Mutating a nanobody against sigma-70 region 4

The target is region 4 of sigma-70 from Paraburkholderia.

Target sequence: MGEFVQARLDDMSAVQADIVRRRFGIGVEPQTYDEIACRTGISREQVRRTEQRALEALRTSERVRAAHDYLDPEP

Starting nanobody, numbered sequentially along the chain: QVQLQESGGGLVQAGGSLRLSCAASGSTSSISGMGWYRQAPGKQRELVAAIQRDGRTAYANSVKGRFTISRDNAANTVYLQMNSLKPEDTAVYYCNVVVSVRGGDYYDYWGQGTQVTVSS

The two are predicted to dock like this:
């Protein structure tokens, strides 16, 4: 499971991956949108949008994996 | 390239104060945010305080009212005034700067860390 999450982070832009790590506390304690925005100089709204795009990418990958399991259940 | 020079750590009794400094040198024209993180043994690194070029600040809840971050943009130096120190503040403190690049990307640079020890 950790390898899957790391692989998805490697596929993201560096900014997307950094925001996801910070929001979810991967390697660092979780940070708020305001903290990330203050740190990076991008707006709170842009932080939120970037996280949303990254989460949608993760959900799409999970849907593809789940669909694969469904279409090929225990042959 | 950005180089960071931290100073000001040490041993202090609970209730005491310390002031950390971190000077950035090198390619400093694109520095955006500056700040401090800390890491205690066995714990993940956590944001303590950040300050943006325009003076916006953010603080961890555990330090609000006790710590004050400031920066001198002309000297590319960030400071952390730590008052009313508690044993729980014991950690290695790391300076961090964020360099913005075109396209909305950024890079982090980290200091080597300075030990802060608060004895009870």
């Amino acid at each position: 499971m950790g390898e899957f999450v790391q692989a998805r982070l490697d596929d993201m832009s560096a900014v997307q991956a950094d925001i996801v790590r910070r929001r979810f506390g991967i390697g660092v304690e979780p940070q708020t949108y305001d903290e990330i925005a203050c740190r990076t100089g991008i707006s709170r709204e842009q932080v939120r949008r970037t996280e949303q795009r990254a989460l949608e990418a993760l959900r799409t990958s999970e849907r593809v994996r789940a669909a694969h399991d469904y279409l090929d259940p225990e042959p | 390239q950005v180089q960071l020079q931290e100073s000001g750590g040490g041993l202090v009794q609970a209730g005491g104060s310390l002031r950390l400094s971190c000077a950035a040198s090198g390619s400093t024209s694109s520095i955006s945010g500056m700040g401090w993180y800390r890491q205690a043994p066995g714990k993940q690194r956590e944001l303590v305080a950040a300050i943006q070029r325009d003076g916006r600040t953010a603080y961890a809840n555990s330090v609000k009212g006790r710590f004050t971050i400031s920066r001198d943009n002309a000297a590319n130096t960030v400071y952390l005034q730590m008052n009313s120190l508690k044993p729980e503040d014991t950690a290695v403190y790391y300076c961090n700067v964020v360099v913005s690049v075109r396209g909305g990307d950024y890079y982090d640079y980290w200091g080597q860390g300075t030990q802060v020890t608060v004895s009870s």

All the structures and effects on binding described here come from computer prediction, and none from laboratory measurement.

With alanine 58 mutated to leucine in CDR2 and asparagine 96 to aspartate in CDR3, the binder may well be predicted to grip the target less firmly than the starting design. The pair adds bulk and a negative charge, but neither version has a reliable pose on the target, so contacts cannot explain the drop. The start remains the best design so far.

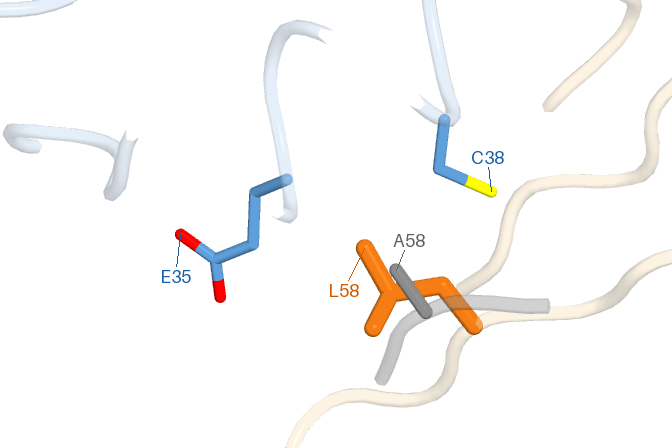
Alanine 58 to leucine near the target's Glu35 and Cys38, with the old side chain in gray, the new one in orange and target residues in blue. Dashes in these pictures mark polar contacts in a single prediction; a bond that most other predictions lack is treated as absent in the text.

When you mutate tyrosine 59 to isoleucine in CDR2 and valine 98 to isoleucine in CDR3, predicted affinity falls. One site loses an aromatic ring and the other gains a carbon. The model still cannot place the binder with confidence, and neither mutation is kept.

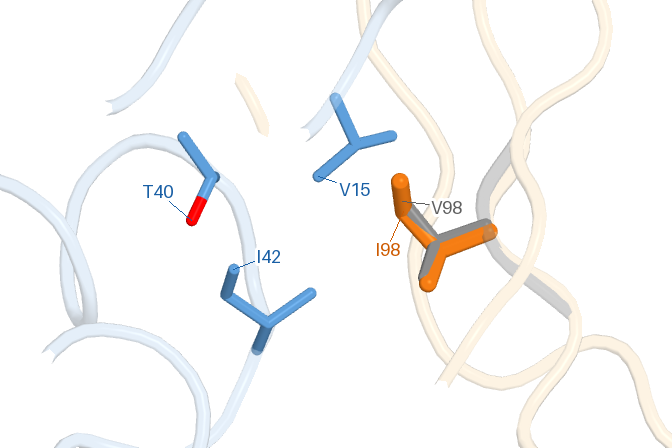
Valine 98 to isoleucine, with the old binder laid onto the new pose, near the target's Val15, Thr40 and Ile42.

The design with isoleucine 51 to asparagine and tyrosine 59 to phenylalanine, both in CDR2, is predicted to bind more loosely than the start. Position 51 usually faces a nanobody's core, where a polar group can be costly, though without a trustworthy pose that is only a guess.

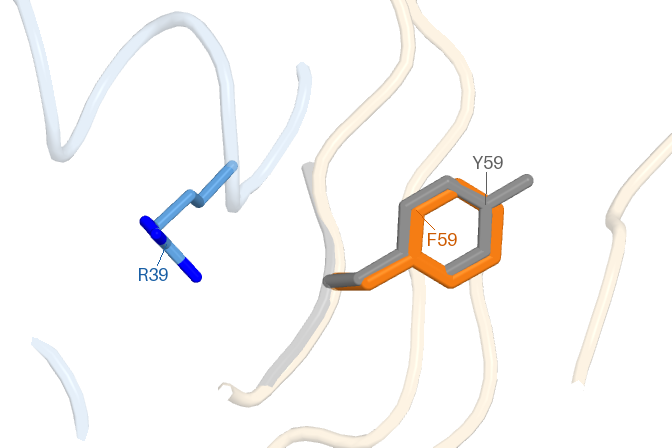
Tyrosine 59 to phenylalanine, with the old binder laid onto the new pose, near the target's Arg39.

For tyrosine 106 to valine in CDR3, the predicted affinity is lower. Valine gives up both the ring and the hydroxyl, but no dependable pose shows whether either was being used. Tyr106 stays.

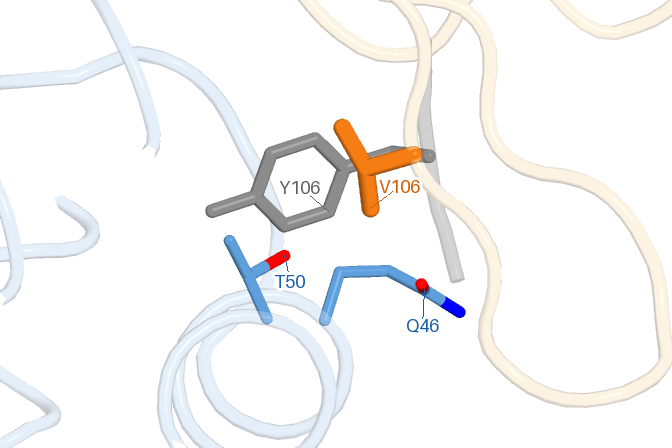
Tyrosine 106 to valine, with the old binder laid onto the new pose, near the target's Gln46 and Thr50.

Binding with glycine 33 to arginine in CDR1 and glycine 104 to lysine in CDR3 is predicted to worsen. Two flexible residues without side chains become long and positively charged. The pose remains uncertain and offers no explanation, and both glycines stay.

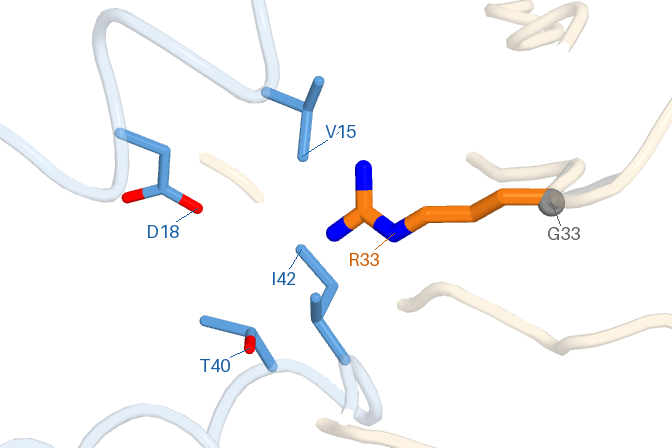
Glycine 33 to arginine, with the old binder laid onto the new pose, near the target's Val15, Asp18, Thr40 and Ile42.

With glutamine 52 to leucine in CDR2, the binder is expected to hold the target less well. Leucine is similar in size but its side chain cannot form hydrogen bonds. That could matter, although neither version settles into a pose that would show it.

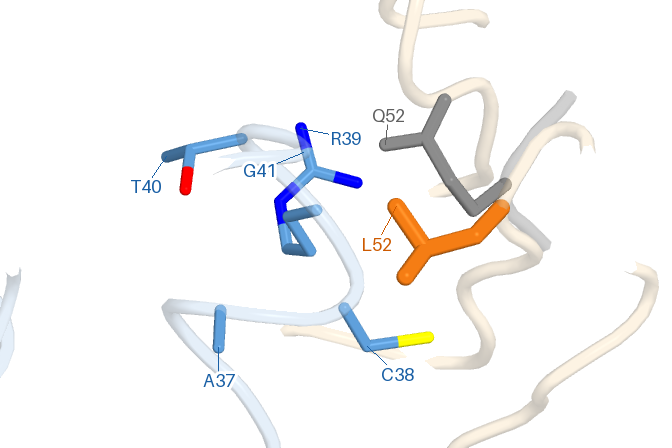
Glutamine 52 to leucine beside the target's Ala37 through Gly41.

When you put arginine 56 to tryptophan and alanine 58 to histidine into CDR2, computed affinity drops. The two new rings bring no convincing pose, so the cause is unclear. The starting sequence is still the best design so far.

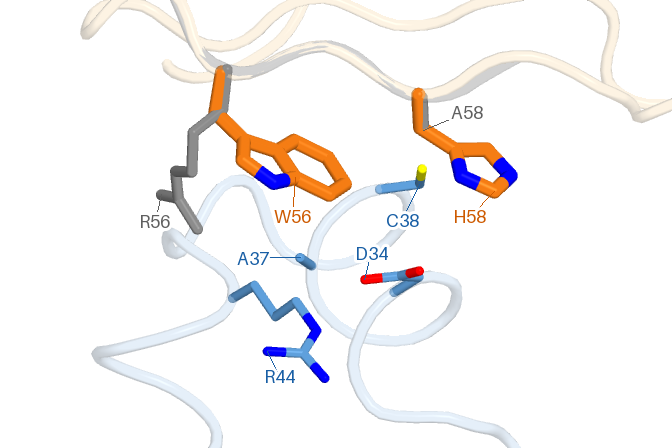
Arginine 56 to tryptophan and alanine 58 to histidine, with the old binder laid onto the new pose, near the target's Asp34, Ala37, Cys38 and Arg44.

The design with alanine 50 to phenylalanine in CDR2 and tyrosine 107 to asparagine in CDR3 is predicted to bind far more tightly. A confident pose now appears. The binder's Phe50 rests against the target's Cys38 and Arg39 near the end of a helix, where a ring can cover the sulfur and the arginine's carbon chain. Asn107 makes no lasting contact, but losing the tyrosine could change how CDR3 sits, so neither mutation can take the credit alone. Both carry forward in the new best design.

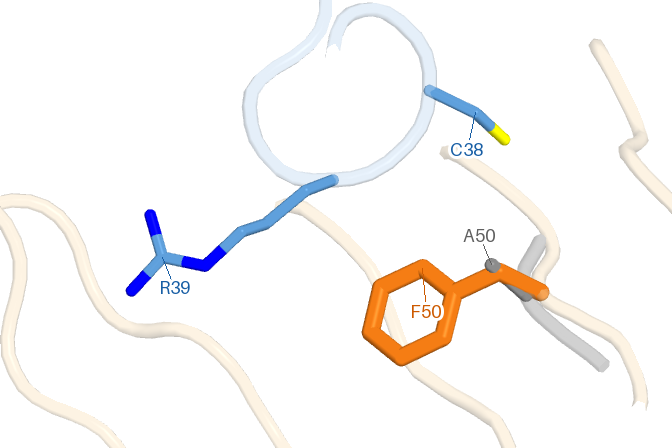
Alanine 50 to phenylalanine beside the target's Cys38 and Arg39.

For glutamine 52 to threonine in CDR2 and valine 98 to aspartate in CDR3, predicted affinity is far lower, and the pose becomes unreliable. The binder's Gln52 had hydrogen bonded to the backbone of the target's Cys38 and leaned on its Gly41, while Val98 lay against the target's Arg39. Threonine may be too short to reach, and aspartate, despite its complementary charge, gives up a nonpolar contact. Either could be responsible, and both are dropped.

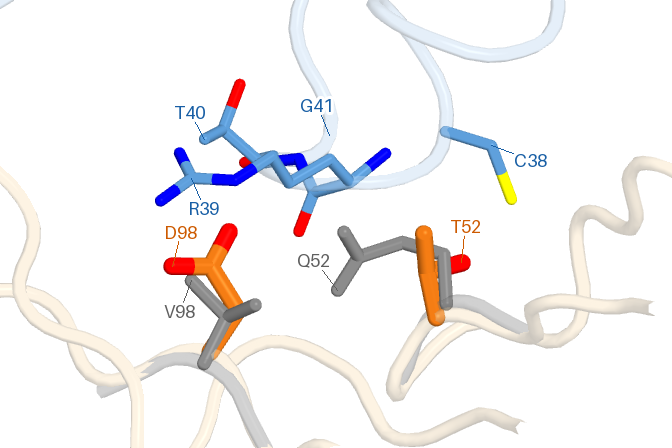
Glutamine 52 to threonine and valine 98 to aspartate, laid onto the earlier pose beside the target's Cys38 through Gly41.

Binding with serine 100 to isoleucine in CDR3 is predicted to improve. The serine had no steady partner, whereas isoleucine meets the target's Thr40, whose methyl group suits a nonpolar neighbor. Elsewhere, the binder's Ser32 gains a hydrogen bond to the target's Arg39 backbone, and its Leu47 and Tyr106 settle against the target's Gln31 and Val15, respectively. The binder's Tyr37 loses a hydrogen bond to that same Gln31. The benefit may therefore be spread across the interface. Ile100 joins the best design so far.

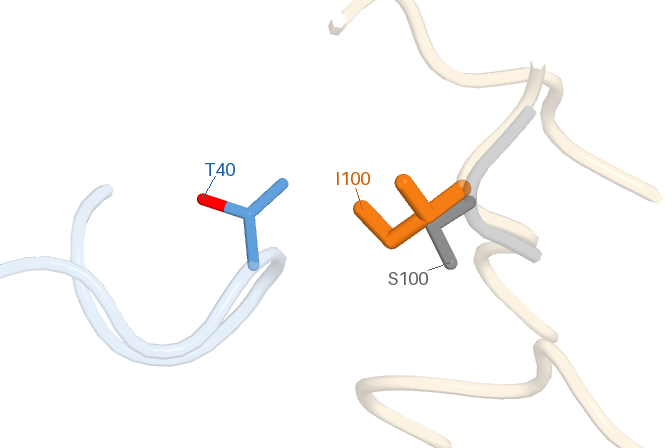
Serine 100 to isoleucine beside the target's Thr40.

With alanine 58 to arginine in CDR2, the binder is expected to bind far more weakly, and it no longer docks convincingly. The alanine sat against the target's Glu35 and Cys38. Arginine might seem a natural partner for the glutamate, but there is probably too little room on this helix face for so long a side chain. Ala58 stays.

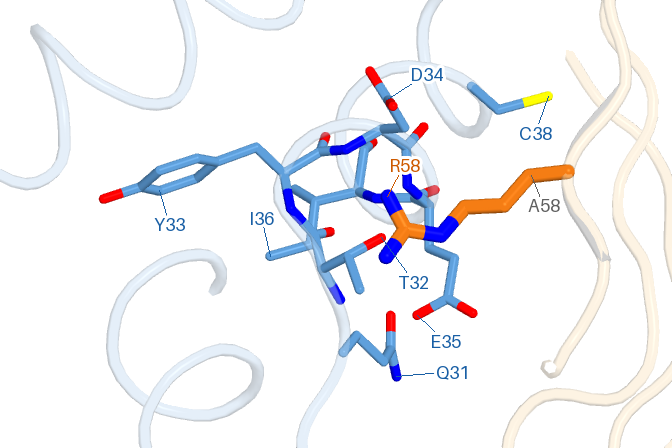
Alanine 58 to arginine, laid onto the earlier pose near the target's Gln31 through Ile36 and Cys38.

When you mutate arginine 102 to serine in CDR3, predicted affinity holds about level. Neither side chain touches the target consistently, which likely explains why length and charge matter so little here. The best design so far is unchanged.

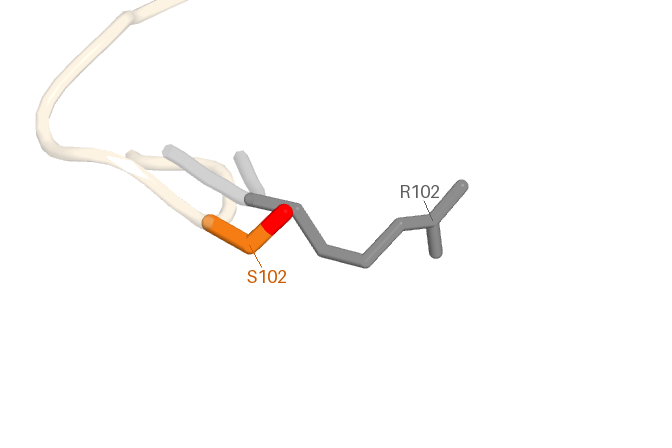
Arginine 102 to serine, with no target residue close enough to draw.

The design with arginine 102 to serine and glycine 103 to proline, both in CDR3, is predicted to be a looser binder. Neither position has a steady target contact before or after. The binder's Ser32 loses its hydrogen bond to the target's Arg39 backbone, while its Tyr37 regains one to the target's Gln31. Since the serine alone was neutral, proline is the likely cause, perhaps by restricting the loop's shape. The pair is not kept.

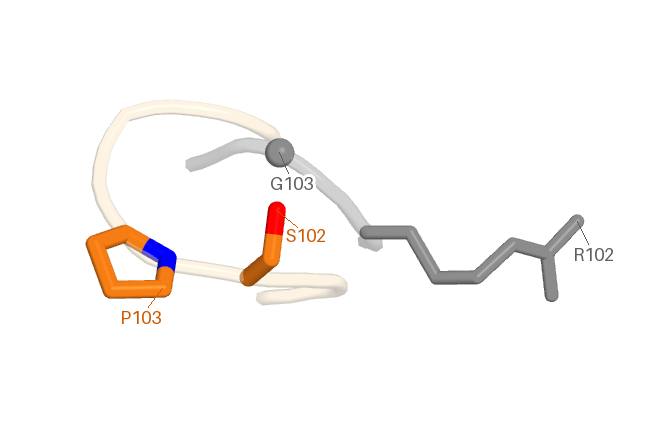
Arginine 102 to serine and glycine 103 to proline, with no target residue close enough to draw.

For glutamine 52 to asparagine and arginine 56 to tyrosine in CDR2, predicted affinity is sharply reduced, with no dependable pose left. The binder's Gln52 had bonded to the backbone of the target's Cys38, and its Arg56 to the backbone of the target's Gly41 and Ile42, in the loop after the helix. Long hydrogen bond donors suit such exposed backbone. Asparagine is shorter and tyrosine stiffer, so either might miss, and both are dropped.

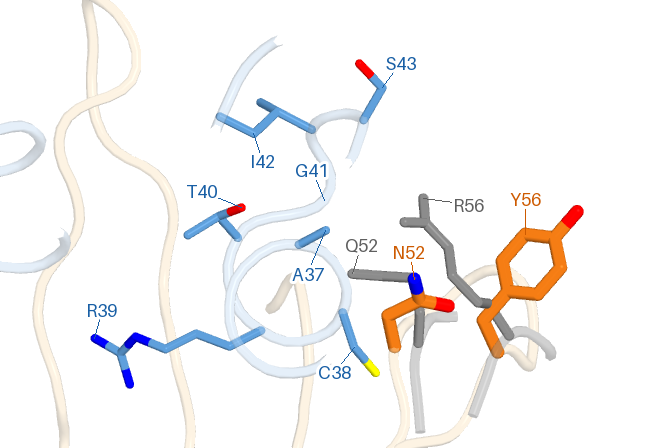
Glutamine 52 to asparagine and arginine 56 to tyrosine beside the target's Ala37 through Ser43.

Binding with phenylalanine 50 to alanine in CDR2 and arginine 102 to serine in CDR3 is predicted to improve. Ala50 still touches the target's Arg39 but no longer its Cys38, and Ser102 remains free. The binder's Tyr37 gains a hydrogen bond to the target's Arg39, and its Asp108 a salt bridge to the target's Arg22. In exchange, the binder's Ser32 and Arg56 lose their bonds to the backbone of the target's Arg39 and Gly41, respectively, and Tyr37 leaves the target's Val28.

The serine alone changed little, so the gain probably comes from removing the ring, which may let the binder settle closer to the target's arginines. Phe50 evidently is not needed to hold the pose in this background. Both mutations enter the best design so far.

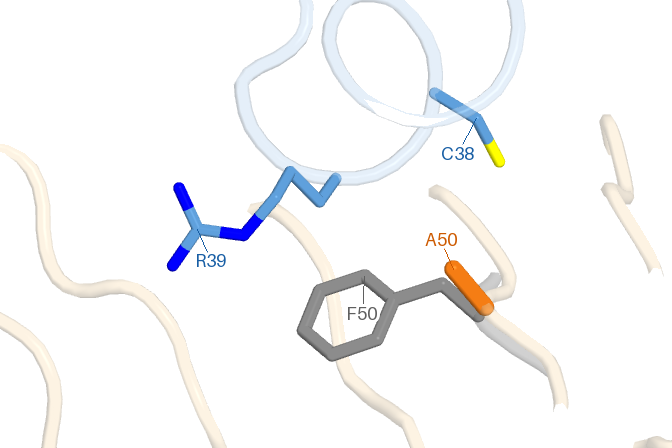
Phenylalanine 50 to alanine beside the target's Cys38 and Arg39.

With isoleucine 51 to valine in CDR2 and aspartate 108 to arginine in CDR3, the binder is expected to bind far less avidly, and its pose turns uncertain. The binder's Ile51 only grazed the target's Cys38. Its Asp108, though close to the target's negative Asp18, formed salt bridges with the target's Arg22 and Arg39. A positive charge facing two arginines is the more plausible cause, but the valine cannot be ruled out. Neither is kept.

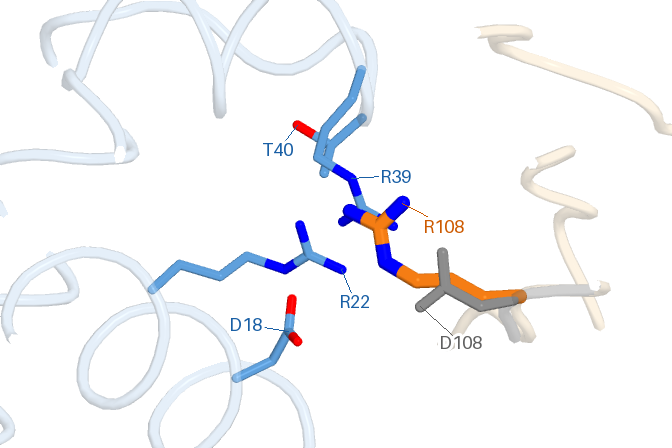
Aspartate 108 to arginine, laid onto the earlier pose near the target's Asp18, Arg22, Arg39 and Thr40.

When you put glutamine 52 to histidine and alanine 58 to leucine into CDR2, computed affinity falls steeply and the confident pose is lost. Histidine may not reproduce Gln52's bond to the target's Cys38 backbone, and leucine may crowd the target's Glu35 and Cys38 where alanine fitted. The two effects cannot be separated, and both mutations are dropped.

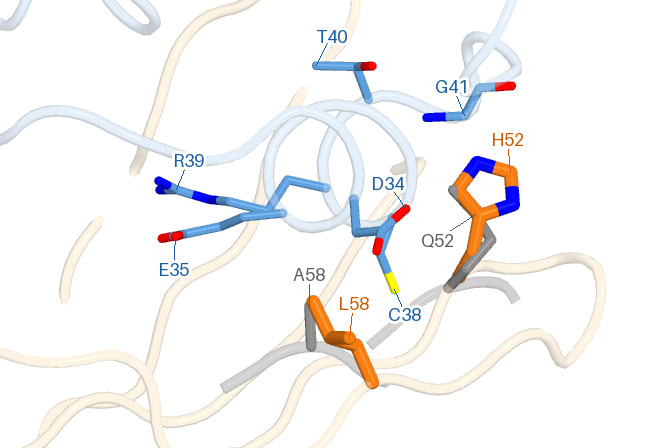
Glutamine 52 to histidine and alanine 58 to leucine near the target's Asp34, Glu35 and Cys38 through Gly41.

The best design overall carries serine 100 to isoleucine, arginine 102 to serine and tyrosine 107 to asparagine, with position 50 back at alanine. It is predicted to bind far better than the start, with a moderately confident interface.

Final sequence: QVQLQESGGGLVQAGGSLRLSCAASGSTSSISGMGWYRQAPGKQRELVAAIQRDGRTAYANSVKGRFTISRDNAANTVYLQMNSLKPEDTAVYYCNVVVIVSGGDYNDYWGQGTQVTVSS

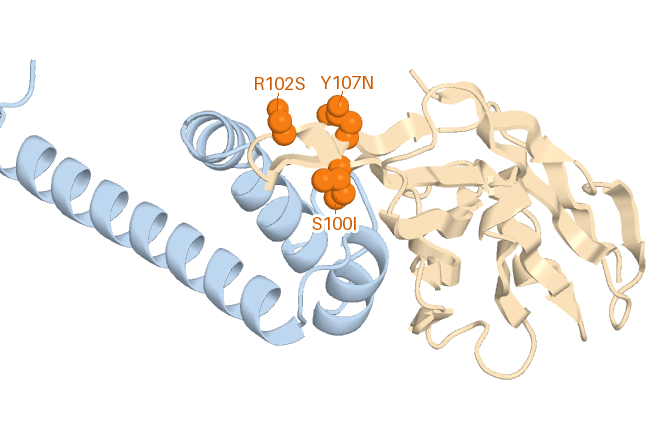
The final complex, with the target in pale blue, the binder in pale orange and side chains that differ from the start as orange spheres.

The predictions favor a binder built around the target's Arg39. The binder's Ala50 and Val98 offer it compact nonpolar surfaces, Gly33 bonds to it backbone to backbone, and Tyr37 and the acidic Asp108 engage both it and the target's Arg22. Nearby, the target's backbone suits polar partners, with the binder's Gln52 reaching Cys38 and its Ser32 reaching Thr40. The binder's Tyr106 covers the target's Val15, Asp18 and Thr40, with a hydrogen bond to the aspartate. Framework residues Gln44 through Leu47 extend the interface along the target's loop from Gly25 to Gln31 and on to Glu35.

The predictions also favor small side chains at binder positions 50 and 58, isoleucine over serine at 100, and keeping Asn107, although neither of those last two residues has a steady contact in the final model. Position 102 accepts arginine or serine. Avoid bulk at 58 and proline at 103. Be wary too of replacing Gln52, or of putting a negative charge at 98 or a positive one at 108, though that evidence comes mostly from paired mutations.